The target is steroid delta-isomerase.

Target sequence: MTPAQIVRNWIDRFNASDIEGLAALYAPDAINHQVVTKPLKGRDEIKKLFEVEFGRAKMVCIPEKLHEAGDWAILEWRDPLGLQGCGFFEVKNDLIVFQRGYFDQLTFFRIQGIPVPEEYLKS

Starting antibody Fv, numbered sequentially along each chain: VH: EVQLVESGGGLVQPGGSLRLSCAASGFSVSSFAIHWVRQAPGKGLEWVGWILLYIDRTDYADSVKGRFTISADTSKNTAYLQMNSLRAEDTAVYYCARAEYAMDYWGQGTLVTVSS VL: DIQMTQSPSSLSASVGDRVTITCRASQDIDDWLAWYQQKPGKAPKLLIYSATSLQSGVPSRFSGSGSGTDFTLTISSLQPEDFATYYCQQSGGSSITFGQGTKVEIK

Computed backbone of the complex, before any changes:
Amino acid sequence: MTPAQIVRNWIDRFNASDIEGLAALYAPDAINHQVVTKPLKGRDEIKKLFEVEFGRAKMVCIPEKLHEAGDWAILEWRDPLGLQGCGFFEVKNDLIVFQRGYFDQLTFFRIQGIPVPEEYLKS
Amino acid sequence: EVQLVESGGGLVQPGGSLRLSCAASGFSVSSFAIHWVRQAPGKGLEWVGWILLYIDRTDYADSVKGRFTISADTSKNTAYLQMNSLRAEDTAVYYCARAEYAMDYWGQGTLVTVSS
Amino acid sequence: DIQMTQSPSSLSASVGDRVTITCRASQDIDDWLAWYQQKPGKAPKLLIYSATSLQSGVPSRFSGSGSGTDFTLTISSLQPEDFATYYCQQSGGSSITFGQGTKVEIK
Repeated sequence: MTPAQIVRNWIDRFNASDIEGLAALYAPDAINHQVVTKPLKGRDEIKKLFEVEFGRAKMVCIPEKLHEAGDWAILEWRDPLGLQGCGFFEVKNDLIVFQRGYFDQLTFFRIQGIPVPEEYLKS
Repeated sequence: EVQLVESGGGLVQPGGSLRLSCAASGFSVSSFAIHWVRQAPGKGLEWVGWILLYIDRTDYADSVKGRFTISADTSKNTAYLQMNSLRAEDTAVYYCARAEYAMDYWGQGTLVTVSS
Repeated sequence: DIQMTQSPSSLSASVGDRVTITCRASQDIDDWLAWYQQKPGKAPKLLIYSATSLQSGVPSRFSGSGSGTDFTLTISSLQPEDFATYYCQQSGGSSITFGQGTKVEIK
């Protein structure tokens, strides 16, 4: 399977709240790093996050564009609340081994109803 | 259905401590900022602080900084406000609220009275 | 901190009146401004977010306008259930602050 096919499957399982199917796309030692947070290391830690989130709320990923470069897929996405971002997925042996996410932090803080952290306000 | 329920309010002496709970349902406390807001009797609203577990951050109003600590337990889907070194001016109804652009869901509040 | 000043502190109006409440920020907060309604003994209720966006389930007689430092909440036709205190709230600075409130009384 290509990296893009794996990420398409990721999107489908994410939008279906399919925790087992979503976790199964990750390698045992995979890293999921949203750059504003600490990395989640290992399939088990990644699955725990999905278990908590999908058990309490519906999560929606709206794909905008999907690019492929070698072993990588890059997903441009948005959510229903107006957040936009991109995800980088490195795929080896049909499993996600590394995921890094970037998203619009100002919009994120606005959606969260919190001020921009003080360190972002300094020149 | 989104819901928040505060508990743990009561009467406490100056210098004492009290821990408030904010039990959430219909959303995950790990994904949304949870705010604490208080209102002294007959007064306006005062923001106390927020926690956003997703980015592992908290922040506090200057009036409570160093005395109050906000935490959360994802296994119980509950946020907490630990209040230490309480003063008479901390007497208020304490609300927790979820934020989605603004504080869109509030609990009913729990009264904290700091009096000798 | 950014100070939020509401005007007036209180007002009396009749059912059917157009009511306006203003809120002034001490610094530019763009549109990071919300309006809340609070009735006695109850938690606040969100009316407007992002200065102008009407919260789901809020009657269309409520509207918000403004950006920068000057903001207005308008009730186009006051109803008996609109007797309450109204607060603005900013999140455009390093902290969150509320205005002091505006009490709306029905004549």

All structures and binding effects described here are computed estimates that have not been tested by experiment.

## Mutant 1: H:F32Y

Variant H:F32Y behaves in the model as an improved binder (H: and L: mark the antibody's heavy and light chains; target residues have no prefix). The phenylalanine in CDR-H1 only grazes Q112, whereas tyrosine rests against R56, and H:E100 gains a salt bridge to the same arginine. The added hydroxyl plausibly suits this polar spot. This mutant becomes the baseline.

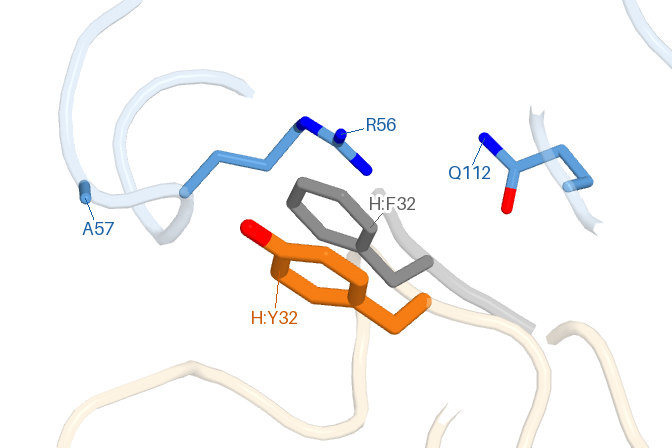
H:F32Y beside R56, A57 and Q112, with the old side chain gray, the new one orange and target residues blue. Only one of the repeated predictions is pictured each time, with dashes for its possible hydrogen bonds; the discussion ignores those that don't recur across predictions.

## Mutant 2: H:Y32L, H:R57N

Predicted binding after H:Y32L and H:R57N is reduced. Leucine gives up the contact with R56. In CDR-H2, asparagine replaces a salt bridge to E119 with a hydrogen bond and no longer lies against P117. Losing the tyrosine is a plausible cause, given mutant 1, but the two effects are not separated. The baseline stands.

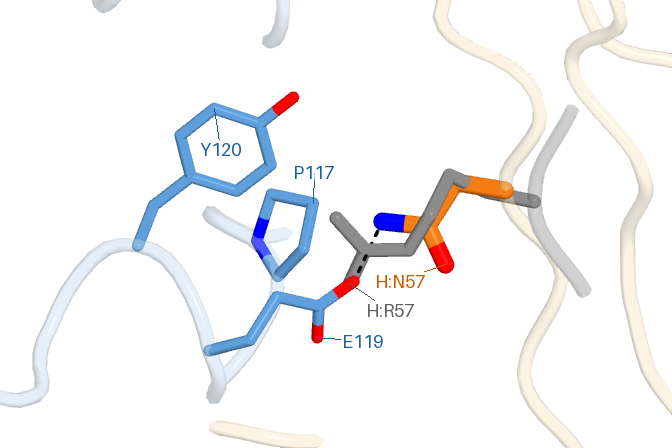
H:R57N with target residues P117, E119 and Y120.

## Mutant 3: H:Y32F, H:A33V, H:R57K, L:G93E

Combining H:Y32F, H:A33V, H:R57K and L:G93E is expected to be detrimental to binding. Lysine preserves the E119 salt bridge, valine adds contact with Q112 and I114, and the glutamate only skims P115. However, H:F32 loses R56, and H:H35 loses its hydrogen bond to the G113 backbone. Undoing the first substitution probably contributes, and none of the four is kept.

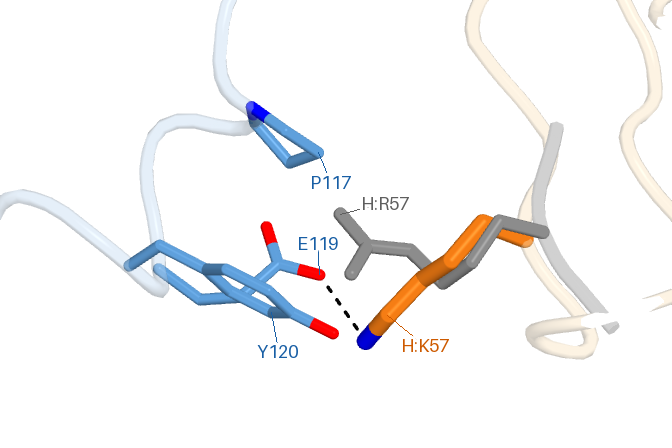
H:R57K with target residues P117, E119 and Y120.

## Mutant 4: H:Y32I, H:Y54S, L:S50T, L:S95I

The variant with H:Y32I, H:Y54S, L:S50T and L:S95I is modelled as a compromised binder. H:I32 loses R56, while H:S54 gives up the tyrosine's hydrogen bond to E53 and most of its contact with F108. L:T50 touches R110 without the former hydrogen bond, and L:I95 stays peripheral. Removing two rings likely leaves the target less well covered. The set is dropped.

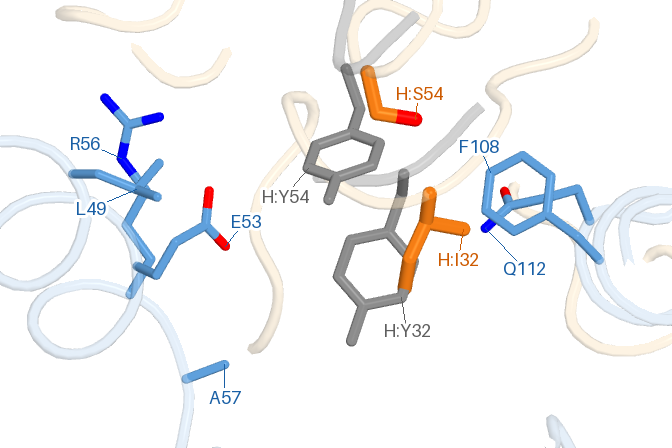
H:Y54S and H:Y32I among target residues L49, E53, R56, A57, F108 and Q112.

## Mutant 5: H:Y54F, L:S94T

Computed binding after H:Y54F and L:S94T is essentially unchanged. Without its hydroxyl, the CDR-H2 ring leaves E53 and settles against V36, T37, F103 and F108. L:T94 meets E118 much as serine does. Nonpolar contact may offset the lost hydrogen bond, suggesting that the hydroxyl of H:Y54 is dispensable. The baseline is retained.

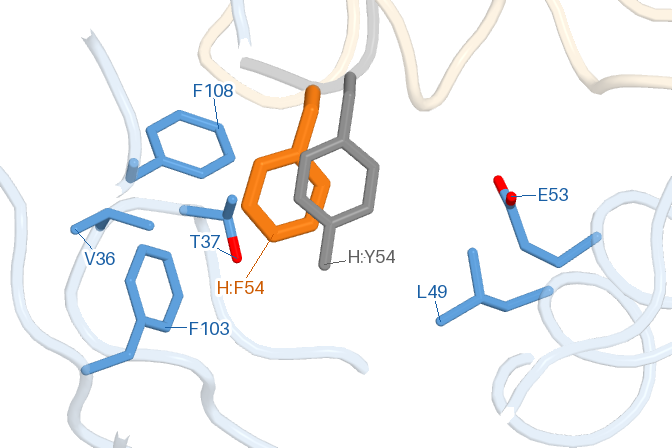
H:Y54F among target residues V36, T37, L49, E53, F103 and F108.

## Mutant 6: H:S28Y, H:S30I

Together, H:S28Y and H:S30I are predicted to be neutral for binding. In CDR-H1, H:Y28 reaches R56 as well as G55 but loses a backbone hydrogen bond to G55. H:I30 contacts V52, as serine already does, and the salt bridge from H:E100 to R56 disappears. Gains and losses appear to cancel, and neither substitution is adopted.

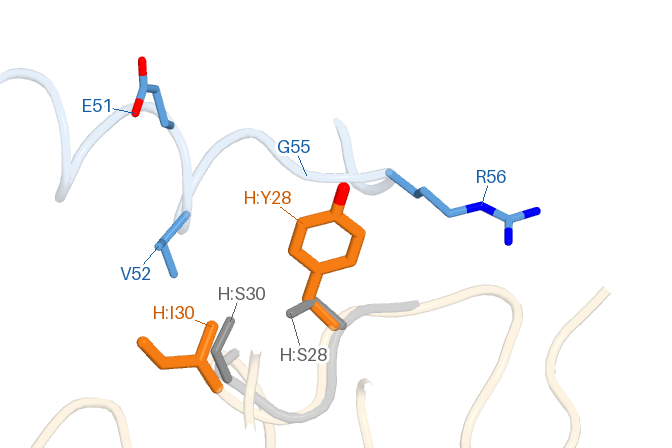
H:S28Y and H:S30I beside target residues E51, V52, G55 and R56.

## Mutant 7: H:S30Y, L:G93S

The variant carrying H:S30Y and L:G93S is modelled as an improved binder. Where serine meets only V52, H:Y30 spans L49, V52 and E53, about one turn of a target helix. L:S93, in CDR-L3, merely brushes P115. The ring's wider coverage seems the likelier source of the gain, despite two hydrogen bonds lost at H:S31, though neither substitution is tested alone. Both enter the baseline.

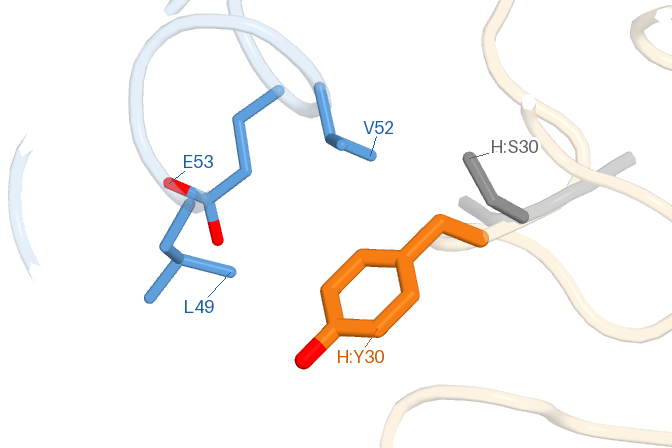
H:S30Y with target residues L49, V52 and E53.

## Mutant 8: H:L52P, L:W32F

Predicted binding after H:L52P and L:W32F is sharply reduced. In the baseline, H:L52 sits against F108 and Q112, and L:W32 covers L106, F109 and R110. The mutant cannot be placed reliably on the target, so its contacts are unknown. Proline restricts the backbone and removes an amide hydrogen, which could distort CDR-H2, but this pair alone cannot assign the cause. Both are discarded.

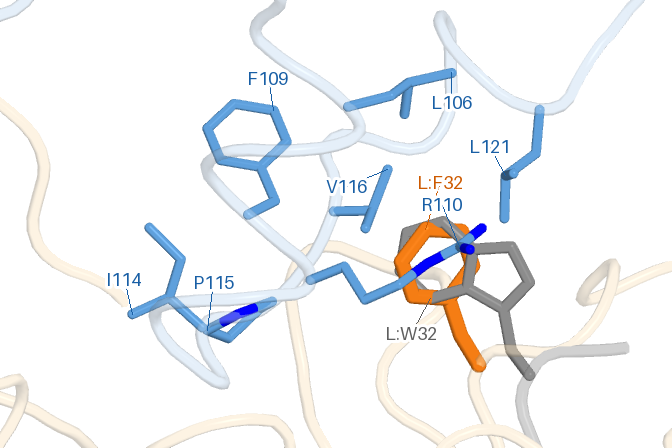
L:W32F with target residues including L106, F109, R110 and V116.

## Mutant 9: L:S91N, L:G92S

Relative to the baseline, L:S91N with L:G92S is expected to be neutral. Asparagine turns a glancing CDR-L3 contact into a close one, with a hydrogen bond to the G113 backbone, while L:S92 hardly reaches P115 and V116. Elsewhere L:S50 gains a hydrogen bond to R110 and L:W32 loses F109. The added bonds bring no clear benefit, and the pair is set aside.

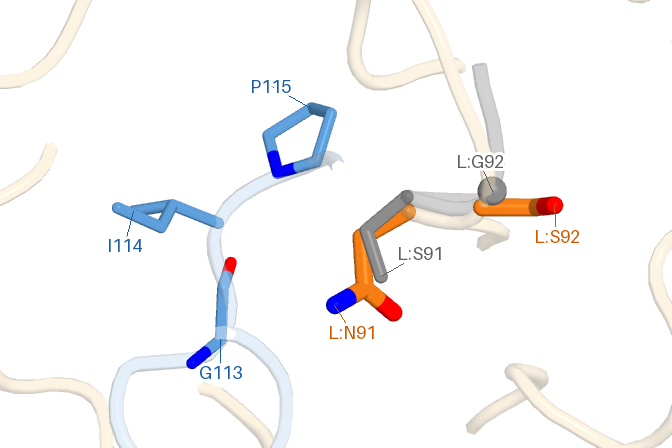
L:S91N and L:G92S beside target residues G113, I114 and P115.

## Mutant 10: H:R57E, H:T58S, H:D104N, L:S91N

With H:R57E, H:T58S, H:D104N and L:S91N, the antibody behaves in the model as an improved binder. L:N91 again bonds to the G113 backbone, and H:H35 gains a hydrogen bond to the Q112 backbone. Yet H:E57 replaces the E119 salt bridge with two neighboring negative charges, and neither H:S58 nor H:N104 steadily touches the target. The contacts do not readily explain the gain, especially as L:S91N also appears in the neutral mutant 9. All four join the baseline.

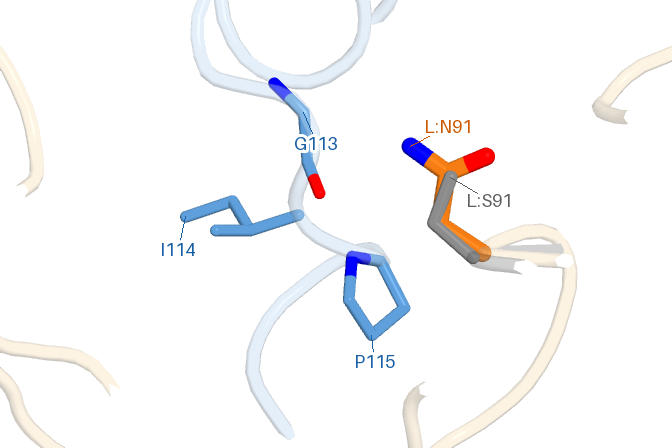
L:S91N beside target residues G113, I114 and P115.

## Mutant 11: H:G26A

Computed binding after H:G26A is about the same. Glycine and alanine both sit at the fringe of the CDR-H1 interface, scarcely meeting R56 and A57. The extra methyl group apparently finds nothing to fill or obstruct, and glycine stays.

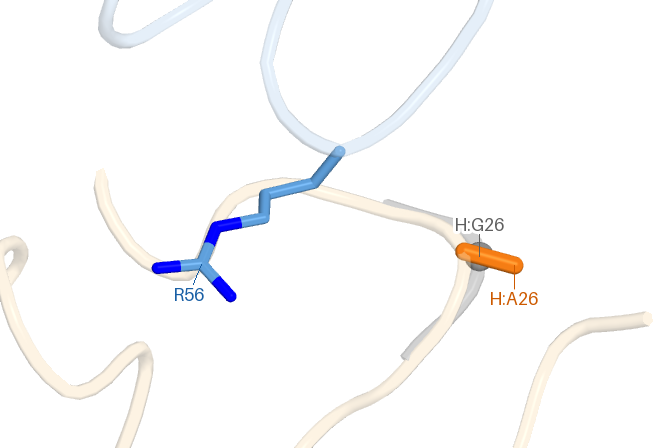
H:G26A near target residue R56.

## Mutant 12: H:Y30L, H:Y54D, L:D31L, L:S94N

The set H:Y30L, H:Y54D, L:D31L and L:S94N is predicted to be strongly detrimental to binding. H:L30 loses the close fit against L49 and V52. H:D54 retains only T37, abandoning V36, F103 and F108, a nonpolar patch that should suit a carboxylate poorly. L:L31 cannot form the salt bridge to R110. L:N94 gains contact with E118, but the losses at three separate sites probably outweigh it. Their individual shares are unknown, and the baseline stands.

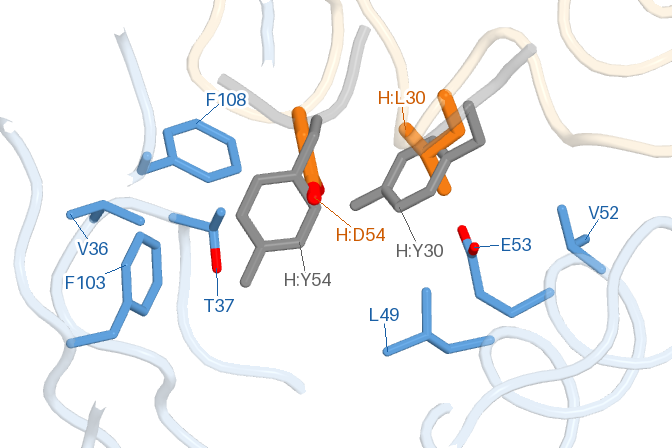
H:Y54D and H:Y30L among target residues V36, T37, L49, V52, E53, F103 and F108.

## Mutant 13: L:W32F, L:S95N

The variant with L:W32F and L:S95N is modelled as equivalent to the baseline in binding. The smaller CDR-L1 ring still lies against R110 and also meets V116, while L:N95 remains at the edge of P115. Neither is kept. Tolerance of L:W32F here points to H:L52P as the main problem in mutant 8, although the baseline has changed in between.

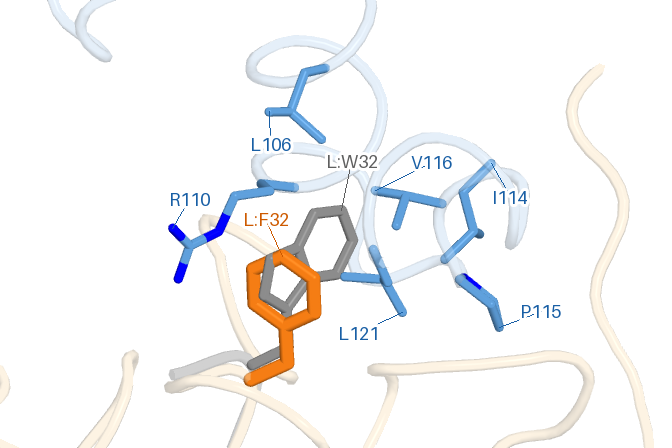
L:W32F with target residues including L106, R110, P115 and V116.

## Mutant 14: H:E57R

Predicted binding after the reversion H:E57R is effectively unchanged. Arginine removes the negative charge near E119, but only grazes E119 and Y120 and does not restore the salt bridge. Charge at this position therefore seems to matter little, and H:R57E alone is unlikely to explain mutant 10. Glutamate remains.

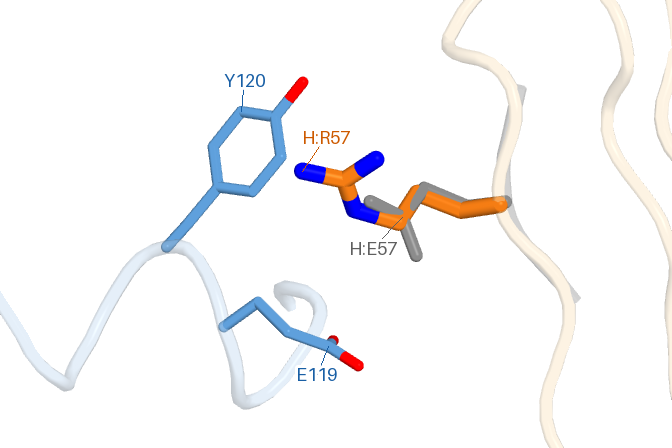
H:E57R near target residues E119 and Y120.

## Mutant 15: H:F27D, H:Y101L

Pairing H:F27D with H:Y101L is expected to be detrimental to binding. H:D27 keeps the backbone hydrogen bond to R56. In CDR-H3, H:L101 preserves the contacts with R110 and I111 but cannot donate the side-chain hydrogen bond to the L81 backbone. That loss may matter, or aspartate may unsettle CDR-H1, where a phenylalanine at this position commonly supports the loop. Neither is carried forward.

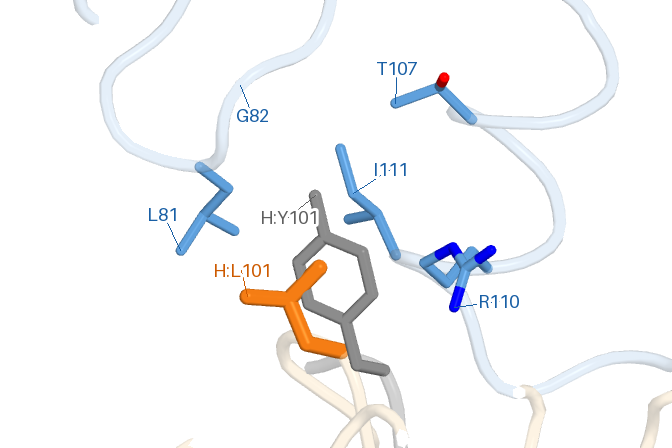
H:Y101L among target residues L81, G82, T107, R110 and I111.

## Mutant 16: H:Y32V, H:H35T, H:Y101H, L:W32L

The variant combining H:Y32V, H:H35T, H:Y101H and L:W32L is predicted to bind about as well as the baseline. H:H101 loses R110 but keeps the hydrogen bonds to L81 and I111, consistent with a side-chain donor being useful here. L:L32 still meets R110. H:T35 loses the bond to Q112, while H:A33 gains contact with Q112 and I114. In this baseline H:Y32 no longer rests on R56, which may explain why its replacement is now tolerated. The set is not adopted.

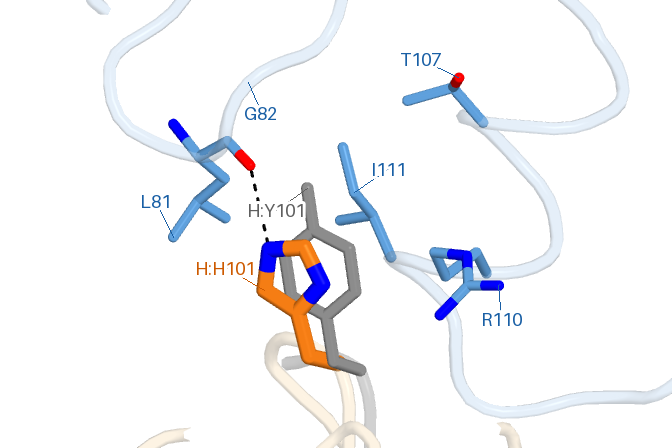
H:Y101H among target residues L81, G82, T107, R110 and I111.

## The resulting design

Mutant 10 is the best overall, with predicted binding far better than the starting antibody's and a confidently modelled interface. It carries H:S30Y, H:F32Y, H:R57E, H:T58S, H:D104N, L:S91N and L:G93S.

Final sequence: VH: EVQLVESGGGLVQPGGSLRLSCAASGFSVYSYAIHWVRQAPGKGLEWVGWILLYIDESDYADSVKGRFTISADTSKNTAYLQMNSLRAEDTAVYYCARAEYAMNYWGQGTLVTVSS VL: DIQMTQSPSSLSASVGDRVTITCRASQDIDDWLAWYQQKPGKAPKLLIYSATSLQSGVPSRFSGSGSGTDFTLTISSLQPEDFATYYCQQNGSSSITFGQGTKVEIK

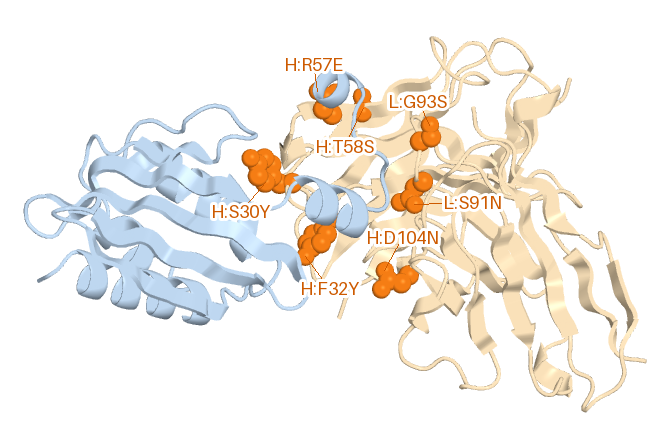
The final complex, with the target pale blue, the antibody pale orange and side chains that differ from the start as orange spheres.

The predictions favor aromatic coverage of two nonpolar target surfaces: tyrosine at H:30 against L49 and V52, and tyrosine or phenylalanine at H:54 against V36, F103 and F108. H:L52, H:W50 and L:I96 add hydrophobic contact with F108, I114 and P115 respectively, though the last two antibody positions are never varied. Tyrosine is preferred to phenylalanine at H:32 when it can reach R56.

The favored polar contacts largely involve the target backbone. H:101 appears to want a donor for L81, such as tyrosine or histidine, while its main chain bonds to I111. CDR-H1 holds R56 and Q112 through its own backbone, and L:N91 bonds to G113, with uncertain individual benefit. R110 is met by an acid at L:31, a hydroxyl at L:50 and a bulky nonpolar residue at L:32, where tryptophan, phenylalanine and leucine all appear acceptable.

The models argue against proline at H:52, small or acidic residues at H:54, leucine at H:30 or L:31, and H:F27D paired with H:Y101L, although each warning comes from combined substitutions. They show little to gain from alanine at H:26 or from restoring a positive charge at H:57.